Target nitroreductase: MSGRSSGPPRVIVKATEPVARALAGRRWFPLWAVIHHRGRRSGTAYATPVALVPTVNPHEIVIGLPWGVQTNWAHNVIAAGGATLRWKGRDQPVVAPRIVEAAEAATLARPAFRPIVRRMPAAIVLERA

Starting minibinder: MSEEEERRMLRREARILVKFLVRVARKKGQEEIAEALIEIGKEGFSAANYAKILLHFMQLAQAGVSEEEFEETFEEFLEEEQ

Here is the predicted structure of the unmutated complex.
């Protein structure tokens, strides 16, 4: 009898929620965040780790989209008009999401990061609320 | 916060990020990416090294690691960091 493929480990995550909350709440994670989003059709809540691109304007949040313009969590964020970023140990609301070409994203990045940002398939830009 | 304290925090963050990405790479059989990330982790934090980490993050997605696999590995990683 073949077994069923295992589903997402949501049950495991819930069983270890205190550990996950402790790690996600550490103040010293300024370049790494967790974006909370919901599936457009399923309504399922997801938490996706994202690496932030350092930006010139501190009110702008830039995140590369490794799966390009088809990145699912980014479209969930667009559909919701925003998201909550678990960032630097706090829940940072972000609004006005827009998916942009790599070239535009690079103009927002600090100079040291522009070469890598230009090589990304796409990026999403948000504003701190 | 002092510059020294901030630099220490950023070094720690970079090491944790590298550990996570190495786990992702190894689960997907991407040993070259895993080795590159490990070498970056030994070099410590700098803007140049963070840019390299971002590149490898992107390369894992391009090598076929799905959004779901990434999220699942992150959940496992958080469990082990305790």

All structures and binding effects described here were predicted by computation, not measured.

## Trial 1

The binder received E6L, E39R, G41L and E71L. Of the original residues, only E71 steadily touched the target, packing against and hydrogen-bonding to T48. Predicted affinity was lower than at the start, and no reliable pose emerged. Leucine could not make that bond, though any of the four changes may have contributed.

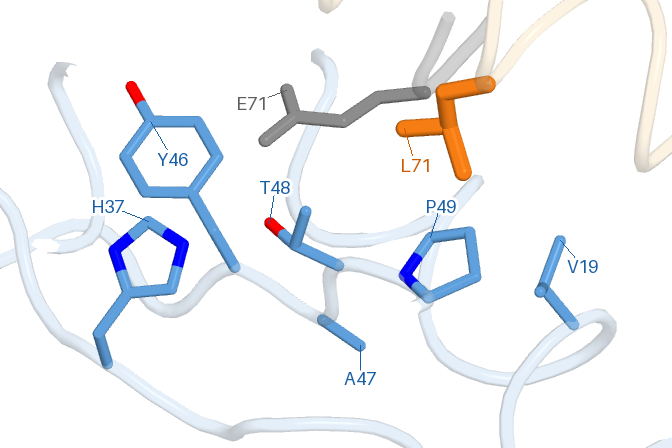
E71L near target T48 and P49, with the old side chain gray, the new one orange and target residues blue. The close-ups each come from a single predicted structure, whose polar contacts are dashed; the text counts only contacts that most of the models share.

## Trial 2

E67D shortened a glutamate that contacted target W67 and hydrogen-bonded to the backbone of N72 and W73. The calculation disfavored it and could not place the binder confidently. Aspartate kept the charge but probably lacked the reach.

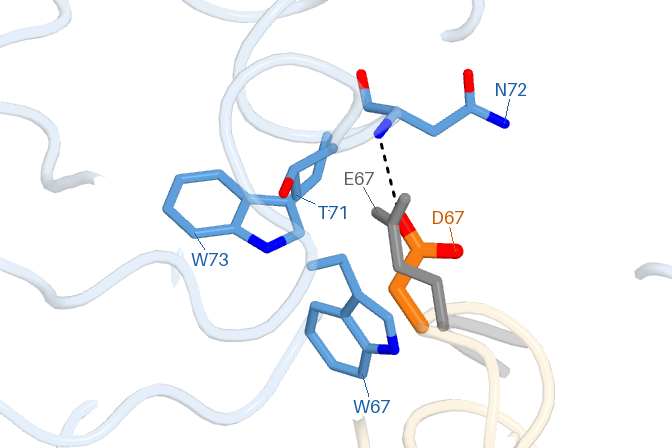
E67D beside target W67, N72 and W73.

## Trial 3

E75F replaced a helix 4 residue lying against target V13. Predicted affinity was essentially unchanged. The ring reached target A20 and A47 without evident benefit and was not kept.

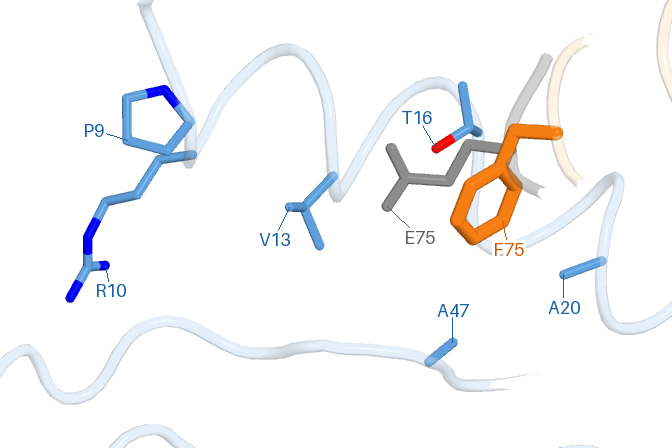
E75F with target V13, A20 and A47.

## Trial 4

E13Q, M58E, E71D and L78V were combined. Binder E13 had hydrogen-bonded to the target's L31 and W32 backbone and E71 to T48, while M58 touched target P66 and M120, and L78 touched A20 and L23. The set was disfavored, its pose uncertain. Placing charge at the nonpolar contact of position 58 was one possible cause.

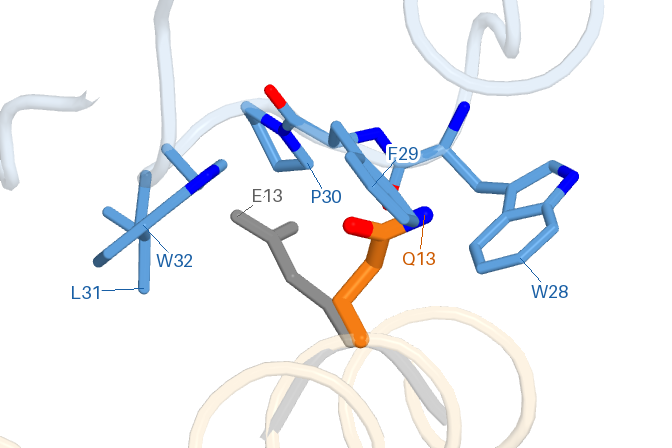
E13Q laid onto the earlier pose, near target F29, L31 and W32.

## Trial 5

L17F enlarged a helix 1 residue resting on target W32. Predicted affinity was higher, making this the current lead. F17 still met W32, and its ring may have suited the tryptophan better, although the binder shifted and its E13 lost the bond to target L31.

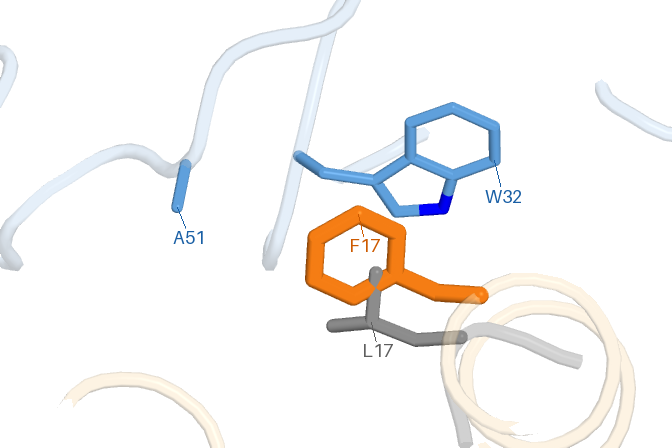
L17F with target W32 and A51.

## Trial 6

A51L altered a helix 3 contact with target F113. The calculation was indifferent, and alanine stayed. Leucine additionally reached target V19 and I116, but binder Y50 lost its hydrogen bonds to the target backbone, perhaps cancelling the gain.

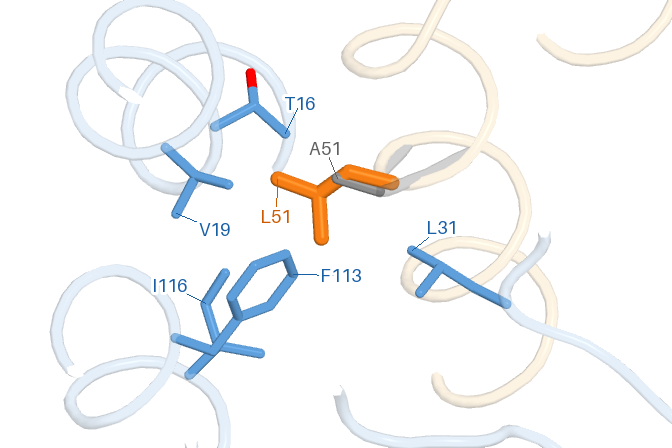
A51L near target V19, F113 and I116, with the old binder overlaid on the new pose.

## Trial 7

This trial joined M58N, F70G, F74L and Q82D. Binder M58 had touched target R119 and M120, F70 had met P49 and W67, and F74 had covered W32, V34 and P49; Q82 had no steady partner. Predicted affinity was far lower, with no dependable pose. Losing so much hydrophobic surface at once was the likely reason.

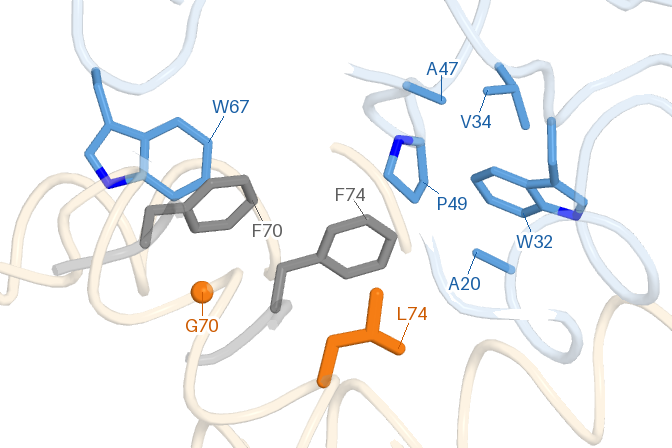
F74L and F70G with target W32, V34, P49 and W67.

## Trial 8

F17L, E39R, E67Q and E71L came next. Binder F17 had touched target W32, E67 had bonded to the N72 and W73 backbone, and E71 to T48; E39 lacked lasting contacts. The calculation strongly disfavored the combination. L17 moved to target F29 and L31, while Q67 and L71 merely packed against target W67 and P49, respectively. The missing ring and hydrogen bonds may both have mattered.

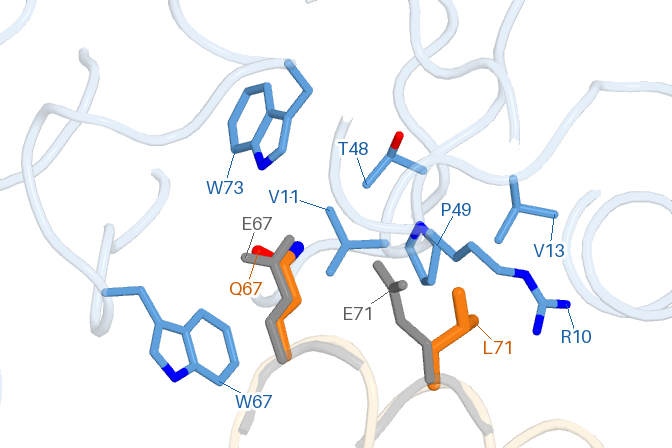
E67Q and E71L near target T48, P49 and W67, with the old binder overlaid on the new pose.

## Trial 9

F17Y, F20W, S66Q and L78M changed residues touching target W32, P49, W67 (only marginally) and L23, respectively. Predicted affinity was much lower than the current lead's. Both new rings kept their partners, but M78 had none and binder F70 left target P49. The bulkier aromatics may have displaced the binder.

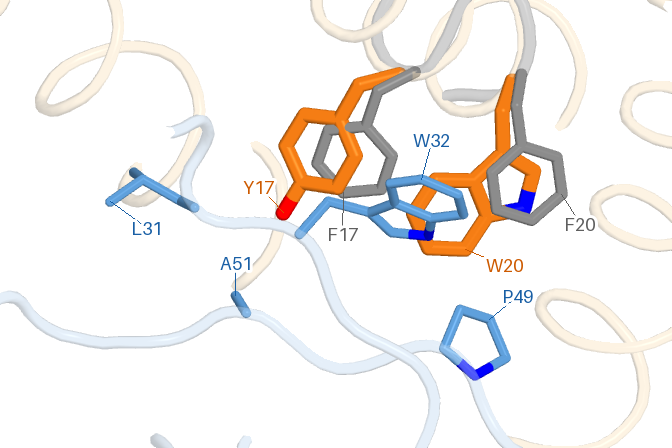
F17Y and F20W near target W32 and P49, with the old binder overlaid on the new pose.

## Trial 10

E13I replaced a helix 1 glutamate that now lay against target F29. It was disfavored by the calculation. Isoleucine kept that contact in a shifted pose, so the contacts offered no clear explanation.

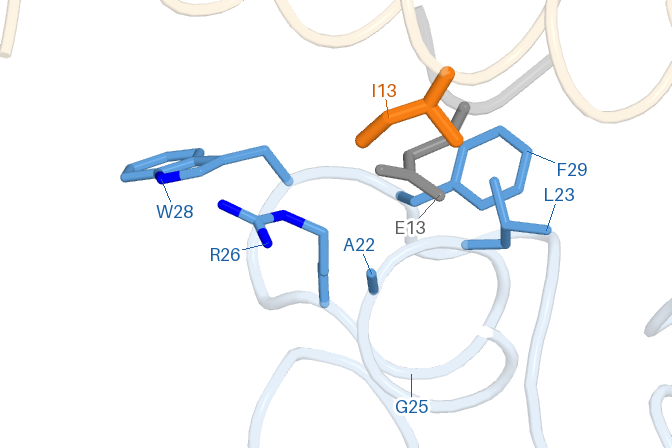
E13I with target W28 and F29.

## Trial 11

M9S, F17L, L55M and E67M were made together. Binder M9 had no steady contact, F17 met target W32, L55 grazed R119, and E67 bonded to the N72 and W73 backbone. Predicted affinity came out far lower. L17 stayed on target W32, M55 reached I116 and R119, and M67 touched W67 and W73. This packing probably could not replace the lost bonds and ring.

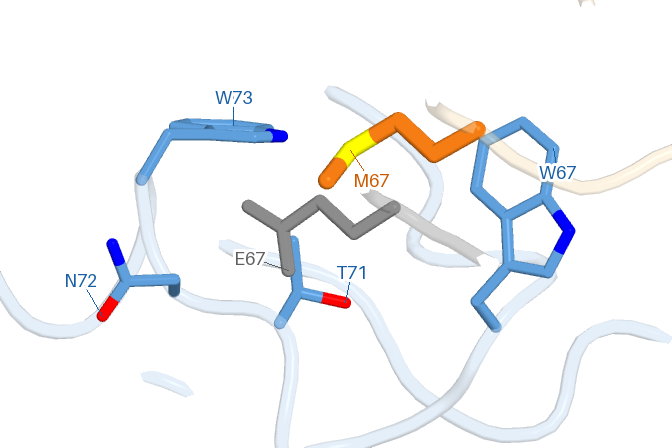
E67M beside target W67, N72 and W73.

## Trial 12

E67Y put tyrosine in place of the glutamate bonded to the target's N72 and W73 backbone. The calculation strongly disfavored it, finding no convincing pose. The ring was presumably too bulky to reproduce those bonds.

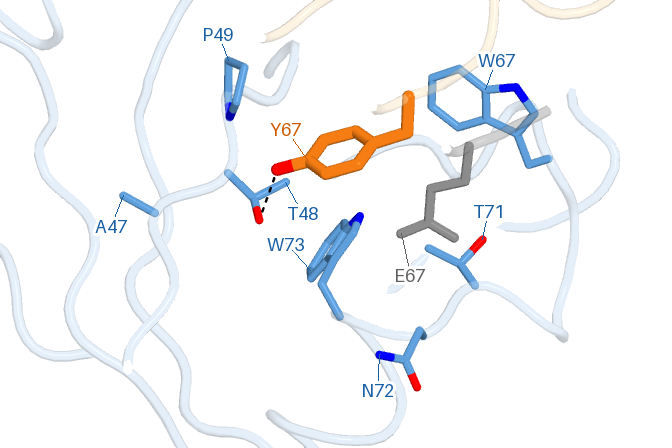
E67Y among target W67, T71, N72 and W73.

## Trial 13

E67W exchanged the same backbone-bonding glutamate for tryptophan. Predicted affinity was again far lower, and placement uncertain, suggesting that this site needed a slender hydrogen-bond acceptor.

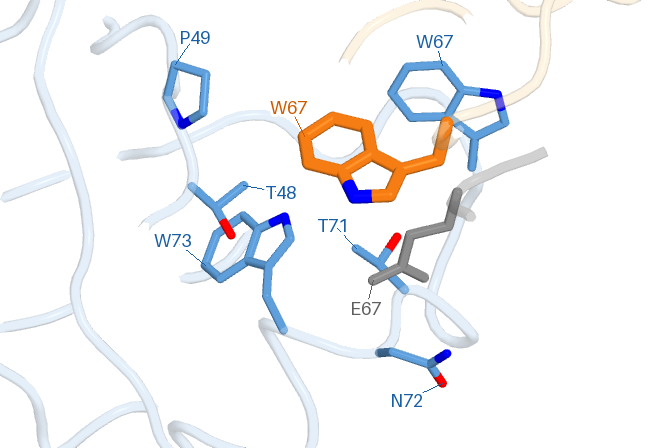
E67W among target P49, W67, N72 and W73.

## Trial 14

A61P changed a helix 3 residue contacting target P66 and W67. The calculation favored it, and it joined F17 in the current lead. Proline kept both partners, while a shift brought binder A47 onto target L23 and binder L54 onto M120 at the expense of other contacts. Its rigid ring may have fitted the target loop more snugly.

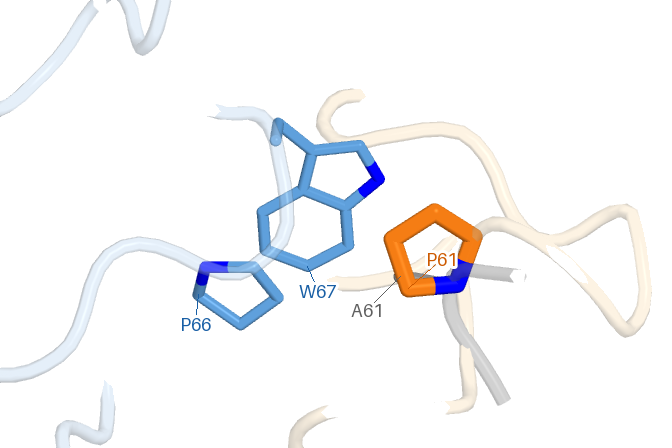
A61P near target P66 and W67, with the old binder overlaid on the new pose.

## Trial 15

This trial combined Y50I, M58L, E67Q and F74W. Binder Y50 had packed along target P30 to W32 and bonded to the L31 backbone, and M58 had touched G64, P66 and M120. Binder E67 had held the target's N72 and W73 backbone, and F74 had met V34 and P49.

Predicted affinity was higher, and all four changes were kept. I50 now met target F113, L58 retained P66 and M120, and W74 spanned W32 and P49. Unlike in trial 8, Q67 bonded to the target's N72 backbone. Binder I16 and F17 also gained contacts around target W32, so broader hydrophobic packing plausibly helped, though no single change could be credited.

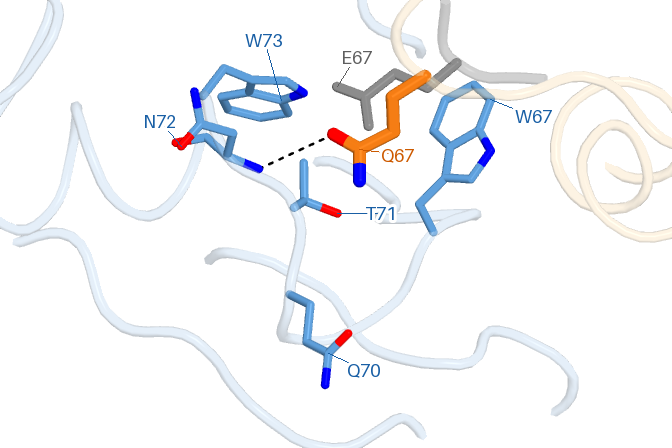
E67Q beside target W67, Q70 and N72.

## Trial 16

A14L and Q67L replaced an alanine brushing target L31 and W32 and the glutamine bonded to target N72. The pair was disfavored. L14 only skimmed target W32, L67 touched W67 and T71 without hydrogen bonding, and binder F17 lost target L31 and A51. Either the missing bond or the disturbed packing could have been responsible.

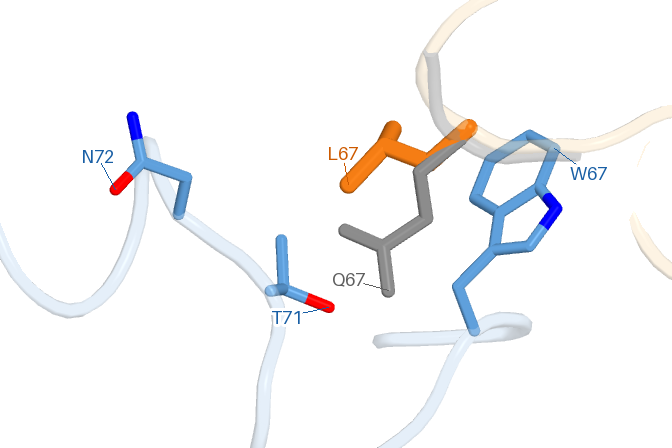
Q67L near target W67, T71 and N72, with the old binder overlaid on the new pose.

## Trial 17

R8E reversed the charge of a helix 1 residue without steady target contact. Predicted affinity stayed about level, and arginine was retained. Glutamate also found no partner, which likely explained the result.

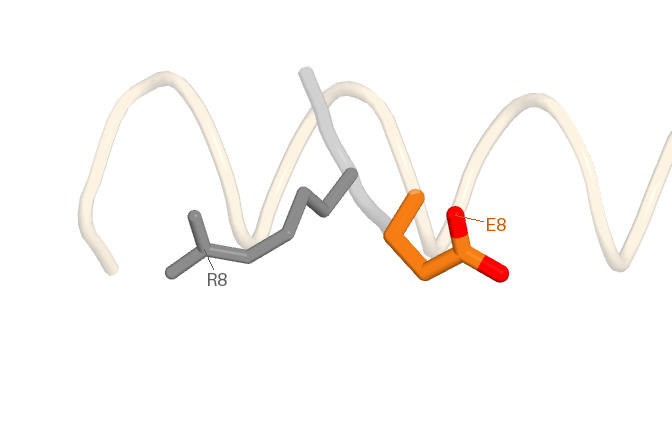
R8E, with no target residue close enough to draw.

## Trial 18

H56R and L58I both lay in helix 3, where H56 had no lasting contact and L58 touched target P66 and M120. Favored by the calculation, the pair entered the current lead. R56 stayed off the target, I58 kept only M120, and binder A14 settled against target L31. These contacts did not clearly explain the gain.

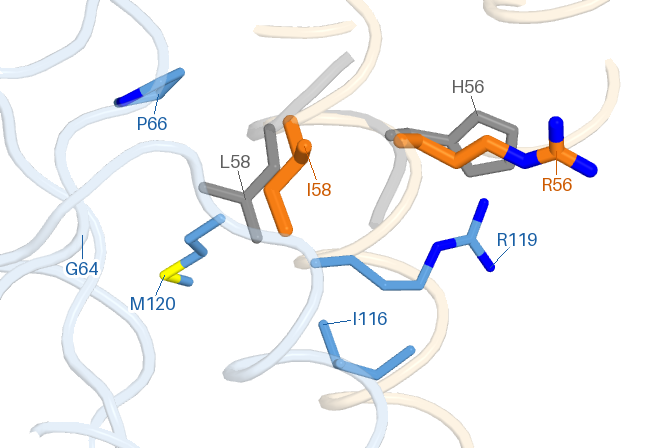
L58I and H56R with target P66, R119 and M120.

## Trial 19

F70M removed a helix 4 ring lying against target P49 and W67. Predicted affinity was lower. Methionine kept both partners, but the binder shifted and helix 1 lost contacts with target L31 and W32. The stiffer phenylalanine may have steadied the pose.

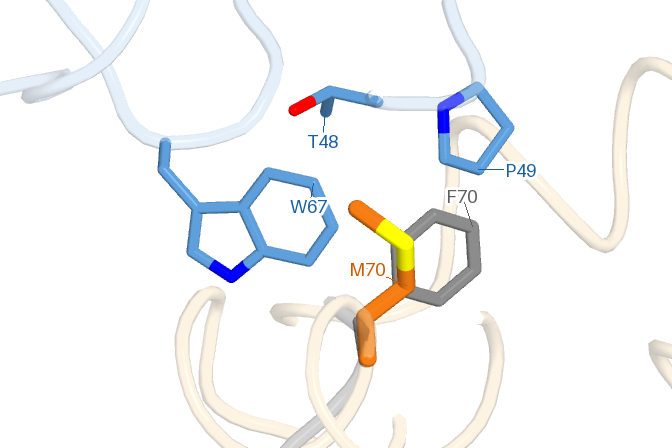
F70M near target P49 and W67, with the old binder overlaid on the new pose.

## Final design

The best design came from trial 18 and carried L17F, Y50I, H56R, M58I, A61P, E67Q and F74W. Its predicted affinity was far higher than the starting design's, and its interface was confidently modelled.

Final sequence: MSEEEERRMLRREARIFVKFLVRVARKKGQEEIAEALIEIGKEGFSAANIAKILLRFIQLPQAGVSQEEFEETWEEFLEEEQ

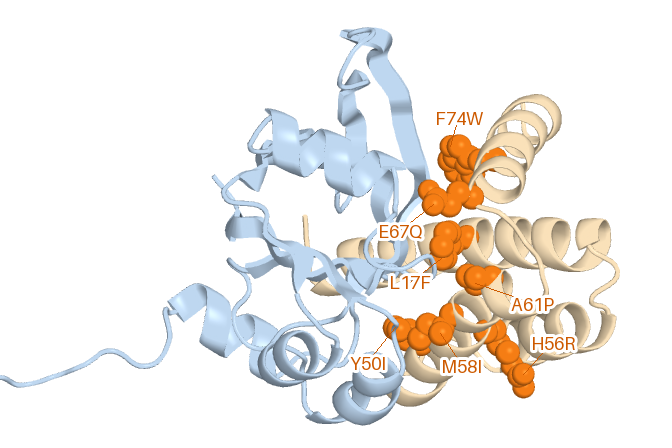
The final complex, with the target pale blue, the binder pale orange and changed side chains as orange spheres.

The predictions favored aromatic binder residues over target L31, W32, P49 and W67: phenylalanine at 17 and 70, each supported by a single change, alongside F20 and W74. They favored proline at 61 against target P66 and W67. Aliphatic residues at binder positions 47, 50, 51, 54, 55 and 58 covered target F113, I116 and M120, although their individual contributions were unresolved.

At binder position 67, the predictions favored glutamate or glutamine able to hydrogen-bond to the target backbone around N72. They argued against aspartate or large aromatics there, isoleucine in place of binder E13, and shrinking several hydrophobic contact residues together. Extra nonpolar bulk at binder positions 51 and 75 brought no predicted benefit.